# Designing a minibinder against a Bacteroidota pyrophosphokinase

The target is 2-amino-4-hydroxy-6-hydroxymethyldihydropteridine pyrophosphokinase from Bacteroidota.

Target sequence: MVLDTKKVYLLLGSNLGDRLQLIKDASKEIQNKIGHIFATSSIYETEAWGNTNQPGFLNIALGVETSLSAVDVLAVALQIEQLLGRVRLEKWGARLMDIDLILYGDQIIDIPDQLQVPHPQMQNRKFVLEPLNEIAGAIKHPVLNKSISALLSELNDHLTVAKI

Starting binder: MSEFKKEFLEEFRELAEAKIEEAGEVNEEVIEKLIEIAEKIVEKLPPPERIFAWQDIWELMGELLSQ

This is the structural model for those sequences.
Amino acid sequence: MVLDTKKVYLLLGSNLGDRLQLIKDASKEIQNKIGHIFATSSIYETEAWGNTNQPGFLNIALGVETSLSAVDVLAVALQIEQLLGRVRLEKWGARLMDIDLILYGDQIIDIPDQLQVPHPQMQNRKFVLEPLNEIAGAIKHPVLNKSISALLSELNDHLTVAKI
Amino acid sequence: MSEFKKEFLEEFRELAEAKIEEAGEVNEEVIEKLIEIAEKIVEKLPPPERIFAWQDIWELMGELLSQ
């Protein structure tokens, strides 16, 4: 097989359990099972709930060079989520990590109820655009024909998203 | 842009508001129940939608708990 690799961008999210360790473990599994991580954003935290004991949602974007198809990237990502959930059982539940495919090269992929790349809401969400802009700001969204940095600058999402 | 209707979010709001009203106050036990409700709702969604759904639910929980 000739290794035709694609540069793809994944978004990781964690809101329960040991969020930082889950992100670290997921990144390790992604490197092993999906492909070489060529870029890693800072970790961004979305605004927490006032004075509750609940931490904010953490997100990180990863740039990955992979020979997997977009469908296979998603399938392996789901396997990693399930693996980490089974290993990280907590009273809050087993699903403590989400891994999503945001960009797959410059391709537009629309498989209803299975996979939409670019995700149709990514341009509206700061928790996606902030980490993605850090590592892929110059990349053009293949549908909107705007750079990630331009999309972020136009964004009206008022949620606080900050590096940690 | 086409408005993405978020039936899961309205379902969560209804169940969460009912749980909060039933308890009469918000404490850690109520929050645990709301998270359990959220988990059940999100697991029914297609996998690519889940990270966005969790974010929406997290934002809504903050709104509900601040009232």
């Amino acid at each position: 097989m000739v290794l035709d690799t694609k540069k793809v961008y994944l978004l990781l999210g964690s809101n329960l359990g040991d969020r930082l360790q889950l992100i670290k473990d997921a990144s390790k599994e992604i490197q092993n099972k999906i492909g070489h991580i060529f870029a890693t954003s800072s970790i961004y935290e979305t605004e927490a709930w006032g004075n509750t004991n609940q931490p904010g949602f953490l997100n990180i974007a990863l740039g990955v060079e992979t020979s997997l198809s977009a469908v296979d990237v998603l399938a392996v990502a789901l396997q990693i989520e399930q693996l980490l959930g089974r290993v990280r059982l907590e009273k809050w539940g087993a699903r403590l990590m989400d891994i999503d495919l945001i960009l797959y090269g410059d391709q537009i992929i629309d498989i209803p109820d299975q996979l939409q790349v670019p995700h149709p809401q990514m341009q509206n969400r700061k928790f996606v655009l902030e980490p993605l802009n850090e590592i892929a700001g110059a990349i053009k969204h293949p549908v909107l024909n705007k750079s990630i940095s331009a999309l972020l600058s136009e964004l009206n999402d008022h949620l606080t998203v900050a590096k940690i | 842009m086409s408005e993405f209707k978020k039936e899961f979010l309205e379902e969560f709001r209804e169940l969460a508001e009912a749980k909060i009203e039933e308890a009469g106050e918000v404490n850690e036990e109520v929050i645990e129940k709301l998270i359990e409700i959220a988990e059940k709702i999100v697991e029914k969604l297609p996998p690519p939608e889940r990270i966005f759904a969790w974010q929406d639910i997290w934002e809504l929980m903050g709104e509900l708990l601040s009232q």

All structures and binding effects here are model predictions, and experiments might show something different.

## The middle of binder helix 3

Step 1, F4E+F52G+W58Y, scores far below the starting design, which remains the incumbent. Glycine removes the binder's Phe52 ring from a patch including target His119, Phe127 and Val128, while tyrosine shrinks the ring lying against target Trp49 and Phe57. Binder Phe4, in a loop, has no lasting contact to lose. The variant cannot be placed reliably, and no single swap can be blamed.

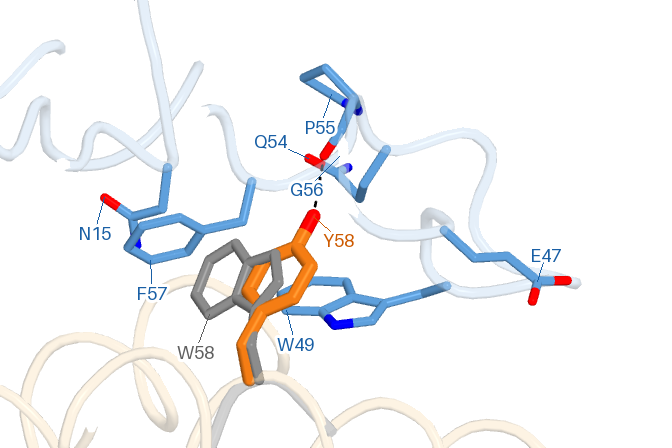
W58Y near target Asn15, Trp49 and Phe57, with the old side chain gray, the new one orange and target residues blue. Dashes in these pictures mark polar contacts in a single prediction; only those that persist from model to model count as bonds in the text.

In step 2, E28T+Q55D, predicted binding is reduced. Binder Glu28 has no regular partner, but Gln55 hydrogen-bonds to target Thr46 and rests against target Phe57 and Phe127. A shorter, charged aspartate plausibly suits those aromatic neighbors poorly, although the new binding geometry is too uncertain to tell.

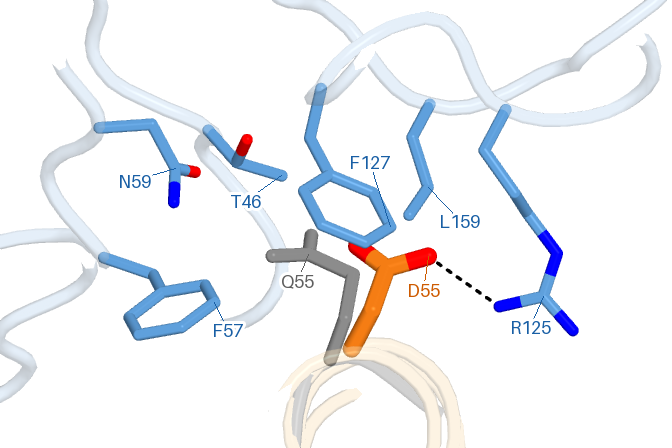
Q55D among target Thr46, Phe57, Asn59 and Phe127.

Step 3, W54S+W58H, leaves predicted binding about unchanged. Binder Ser54 still touches target Phe57, and binder His58 stays against target Trp49 and Phe57, hydrogen-bonding to Trp49 and the target's Glu47 backbone. The full bulk of these two tryptophans appears dispensable.

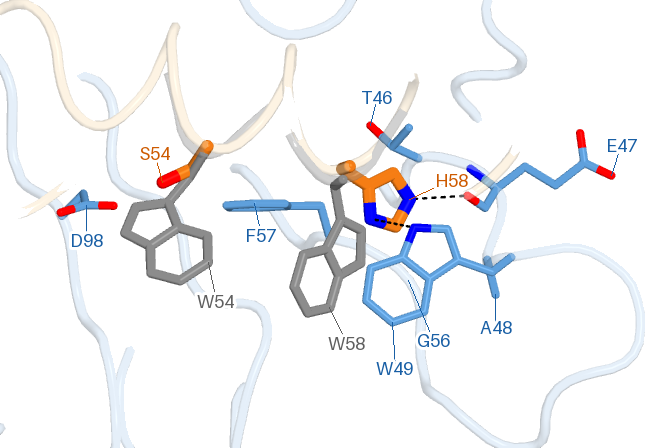
W58H and W54S beside target Glu47, Trp49 and Phe57.

## Along helix 3 and across to helix 2

Step 4, K5E+P48Q, gives a predicted gain and becomes the incumbent. Binder position 5 stays out of contact. Early in helix 3, Pro48 only leans on target Leu74 and Gln114, whereas glutamine hydrogen-bonds to target Asp100 and the backbones of target Leu101 and Gln116, with a backbone hydrogen bond to target His119 as well. Proline has no hydrogen-bond donor, so this new polar network is the likelier source of the gain.

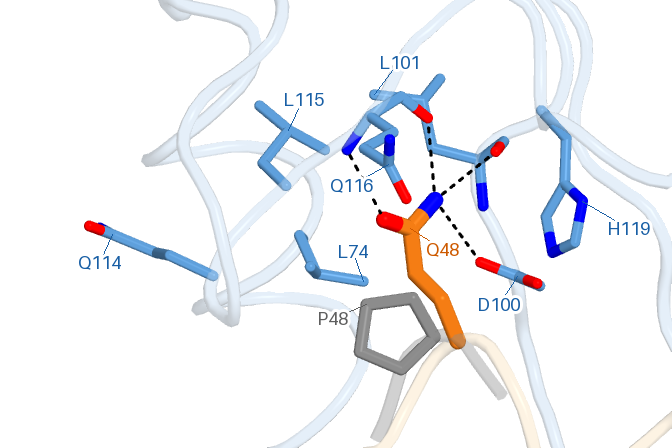
P48Q with target Asp100, Leu101, Gln116 and His119.

Step 5, I51M+F52G, scores about level with the incumbent. Binder Met51 keeps isoleucine's contacts with target Leu11, Leu12, Asp98 and Phe127 and adds target Gly13, Phe57 and Asp100. Next door, glycine gives up nearly all of the phenylalanine's packing. The longer, flexible methionine may offset that loss, or the ring may matter less than its contacts suggest.

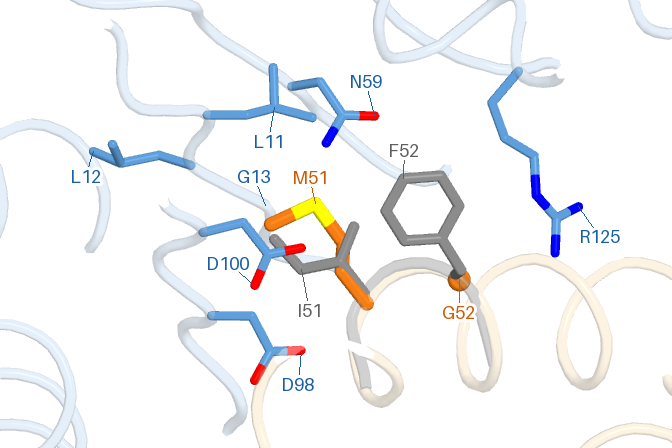
I51M and F52G near target Leu11, Gly13, Asp100 and Arg125.

With I31R+E32Y+E36R, step 6 makes no appreciable difference to predicted binding. None of these helix 2 positions holds a consistent contact in the incumbent. Binder Tyr32 now meets target Trp92 and Gly93, but binder Arg31 only grazes the surface and Arg36 finds no partner. This edge seems tolerant of quite different chemistry.

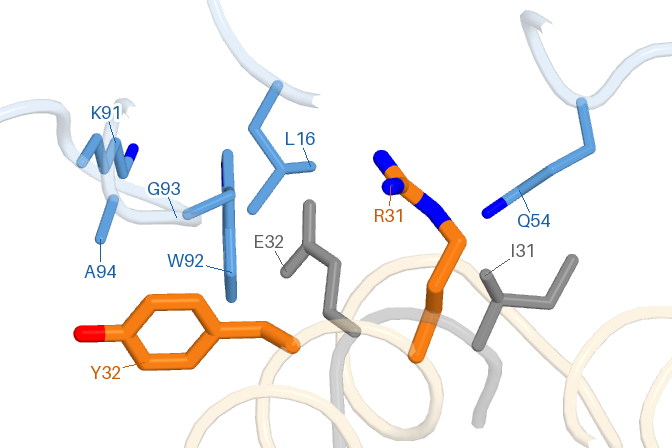
E32Y and I31R near target Leu16, Gln54, Trp92 and Gly93.

Step 7, Q48I+E59F+E63D, brings a large predicted loss. Binder Ile48 keeps the backbone hydrogen bond to target His119, but its hydrocarbon side chain cannot reproduce glutamine's other bonds. Binder Phe59 stays on target Leu159 while giving up the salt bridge to target Arg125, and binder Asp63 loses a glancing touch on target Trp49. The lost polar contacts probably contribute, though their shares cannot be separated.

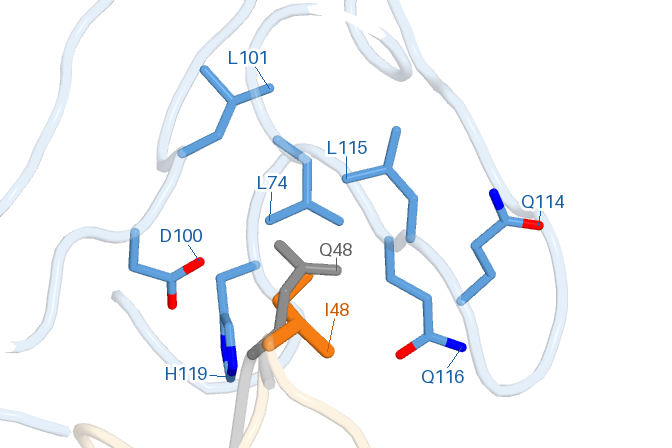
Q48I beside target Asp100, Leu115, Gln116 and His119.

Step 8, I35K+I51M+E59R, is predicted to bind more tightly, and all three swaps carry forward. Binder Lys35 keeps its contact with target Leu16 and adds a hydrogen bond to target Gln54. Binder Met51 again extends to target Gly13, Phe57 and Asp100, this time with its neighbor Phe52 intact. Binder Arg59 trades the salt bridge with target Arg125 for one with target Asp157, despite sitting near Arg125's positive charge. Any of these could help, and the old bridge is apparently replaceable.

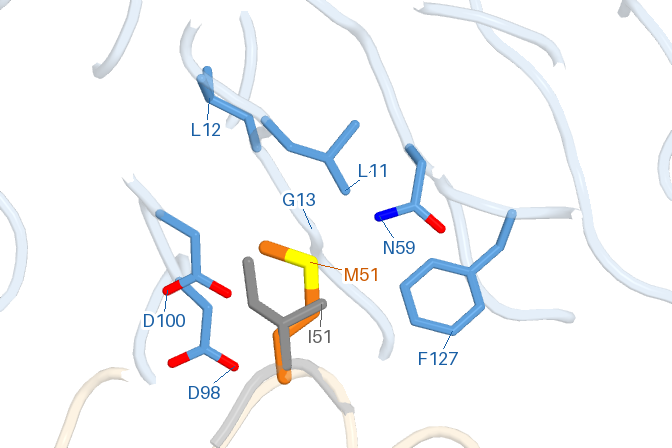
I51M among target Leu11, Leu12, Gly13, Asp98 and Phe127.

## Around target Phe127 and Arg125

Step 9, E28S+F52W, scores below the new incumbent. Binder position 28 remains unengaged. Binder Trp52 keeps phenylalanine's partners and adds a hydrogen bond to target Asp100, yet binder Gln48 loses its packing with target Leu74 and its backbone bond to target His119. The larger ring may gain its contacts by unsettling its neighbors.

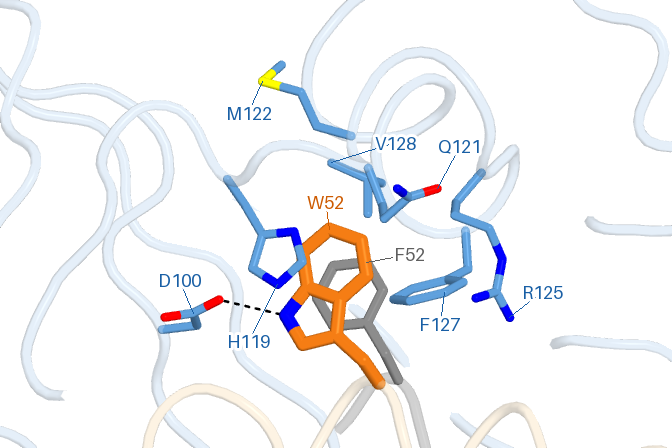
F52W with target Asp100, His119, Met122 and Phe127.

Step 10, R50F+F52Y+Q55E, is less likely to bind, by the model. Binder Phe50 finds target Arg95, where arginine only brushed target Asp98, and binder Tyr52 hydrogen-bonds to target Asp100. Binder Glu55, however, loses glutamine's bond to target Asn59 and puts a charge against target Phe57 and Phe127. Either the acid or the enlarged ring at 52 could be responsible, echoing steps 2 and 9.

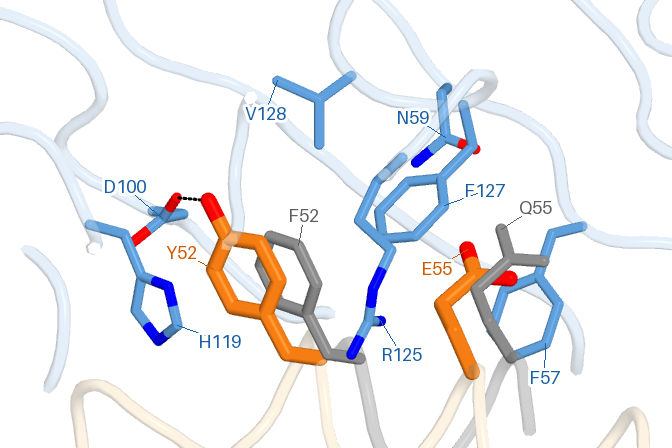
F52Y and Q55E near target Phe57, Asn59, Asp100 and Phe127.

For F52T+W58V+G62I, step 11, predicted binding is greatly reduced. Binder Thr52 retains only target Gln121 and Phe127, and binder Val58 only target Trp49, while binder Ile62 picks up target Glu47. Removing both rings strips away much of the packing. All three newcomers are also beta-branched, a shape that can sit awkwardly in a helix, so the cause may be shared.

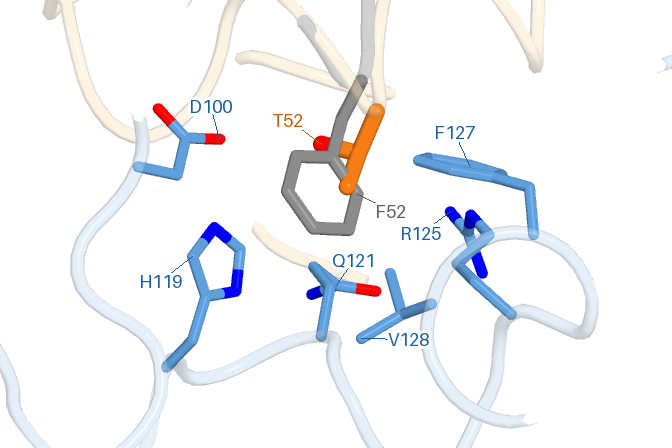
F52T beside target His119, Gln121 and Phe127.

## The flanks near target Arg95 and His119

Step 12, E5M+E39F+D56N, ends roughly even with the incumbent. On helix 2, Phe39 exchanges a salt bridge with target Arg95 for packing against target Arg88, Ala94 and Leu96. Binder Asn56 turns the salt bridge with target Arg125 into a hydrogen bond, and binder position 5 remains free. Added packing may balance the lost charge pairs.

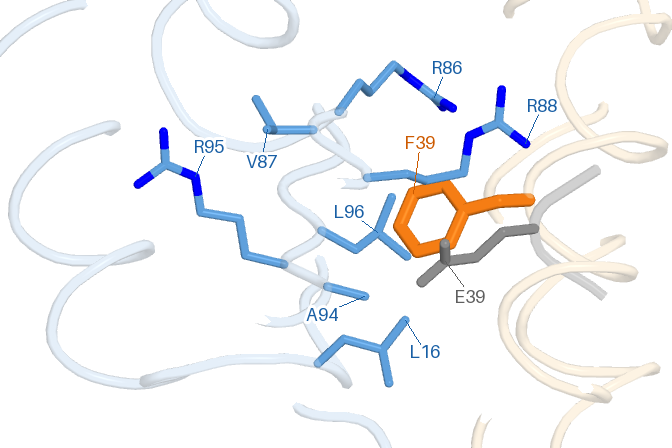
E39F among target Leu16, Arg88, Arg95 and Leu96.

Step 13, Q48L+R50Y+Q55I, is predicted to bind far more weakly. Binder Leu48 still touches target Leu74 but loses the hydrogen bonds to target Gln116 and His119. Binder Ile55 likewise keeps its aromatic neighbors but loses the bond to target Asn59, while binder Tyr50 reaches target Arg95. Hydrophobic contact seems a poor substitute for the two glutamines' hydrogen bonds.

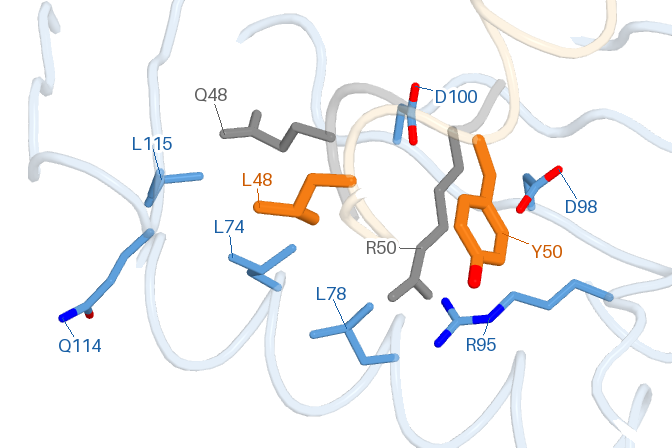
Q48L and R50Y near target Leu74, Arg95 and Gln114.

Step 14 tries E5N+E36N+W54H, and predicted binding holds about steady. Binder His54 keeps target Phe57, lets go of target Asn15 and Leu16, and hydrogen-bonds to target Asp98. Binder Asn36 drops a contact with target Trp92, and binder Asn5 touches nothing consistently. As in step 3, position 54 accepts a smaller, polar side chain.

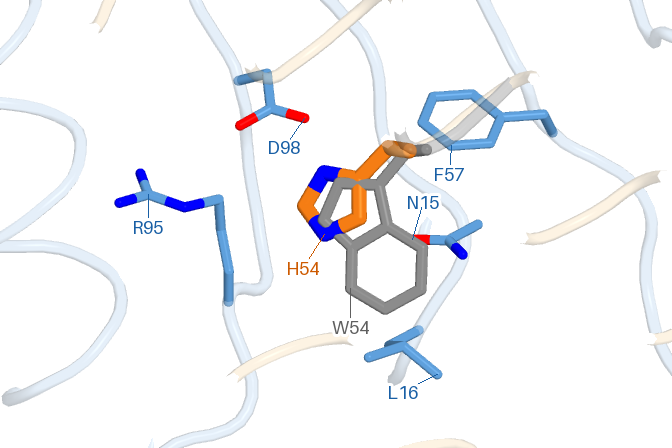
W54H with target Asn15, Leu16, Phe57 and Asp98.

Step 15, I31L+Q48Y, yields a predicted loss. Binder Leu31 has the same partners as isoleucine, target Trp49 and Gln54. Binder Tyr48 keeps the backbone bond to target His119 but lies against target Asp113 and Gln114, without the bond to target Gln116. The ring probably cannot fit where the slim amide does.

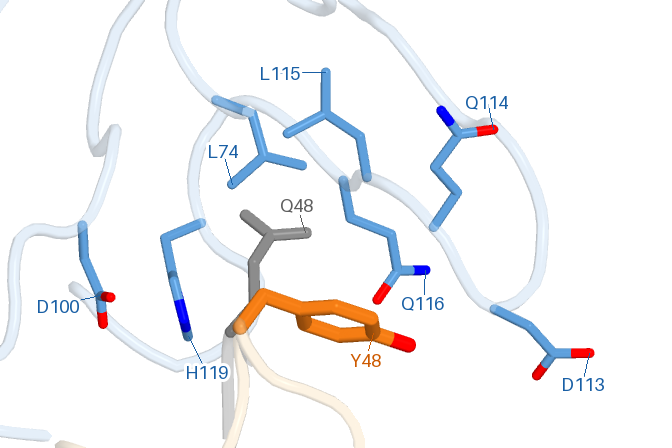
Q48Y beside target Asp113, Gln114, Gln116 and His119.

With E43D+W54R+W58Y in step 16, predicted binding is improved, and the swaps are kept. Binder position 43, previously unengaged on helix 2, forms a salt bridge with target Arg95. Binder Arg54 forms another with target Asp98 while staying against target Phe57. Binder Tyr58 loses tryptophan's hydrogen bonds but still covers target Trp49 and Phe57. Binder Glu32 and Glu36 also pair with target Lys91. Better charge matching is a reasonable explanation, though no swap is isolated. W58Y also appears in step 1, so a swap cannot be judged from one combination.

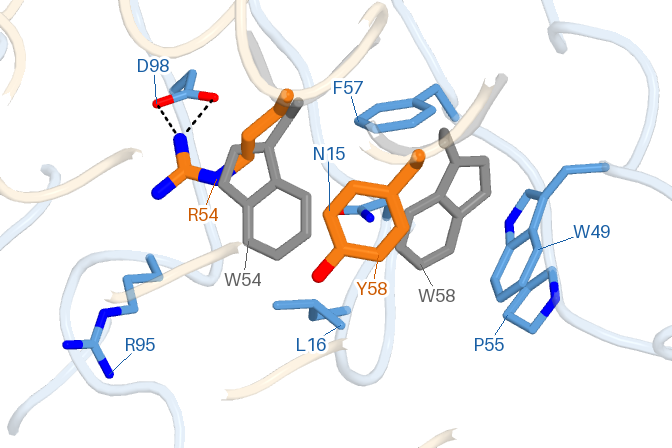
W58Y and W54R near target Trp49, Phe57, Arg95 and Asp98.

## The whole interface

The step 16 design is the best overall. It carries K5E+I35K+E43D+P48Q+I51M+W54R+W58Y+E59R, scores far above the start and has a confidently predicted interface.

Final binder: MSEFEKEFLEEFRELAEAKIEEAGEVNEEVIEKLKEIAEKIVDKLPPQERMFARQDIYRLMGELLSQ

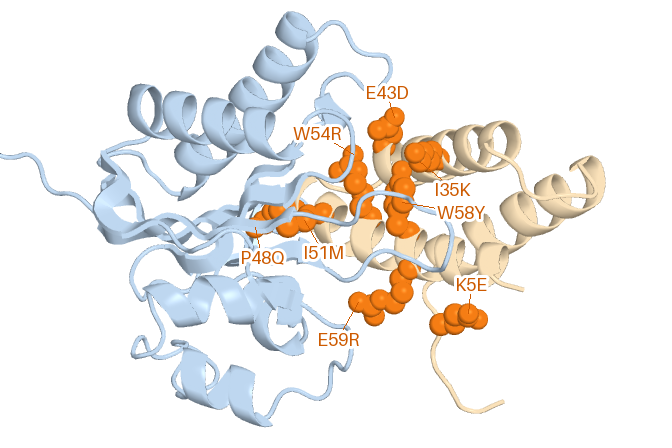
The final complex, with the target pale blue, the binder pale orange and side chains that differ from the start as orange spheres.

The predictions favor an interface carried by binder helix 3. At position 48 they favor glutamine, which can hydrogen-bond to the target backbone at Gln116; every design with isoleucine, leucine or tyrosine there scores lower. At binder 51, flexible methionine fits along target Leu11, Leu12, Asp98 and Asp100. At binder 52, phenylalanine suits the patch around target His119 and Phe127: designs with larger rings score lower, although glycine is tolerated alongside Met51. Binder 55 does best as a neutral glutamine reaching target Asn59, and binder 58 as a ring against target Trp49 and Phe57, whether tryptophan, histidine or tyrosine.

Around that core, the predictions favor complementary charges: binder Arg54 with target Asp98, binder Asp56 with target Arg125, and helix 2 acids with target Lys91 and Arg95. They argue against hydrophobic replacements for either glutamine, an acid at 55, and small branched residues at both 52 and 58. Because every step combines swaps, these preferences remain inferences from the pattern of predictions.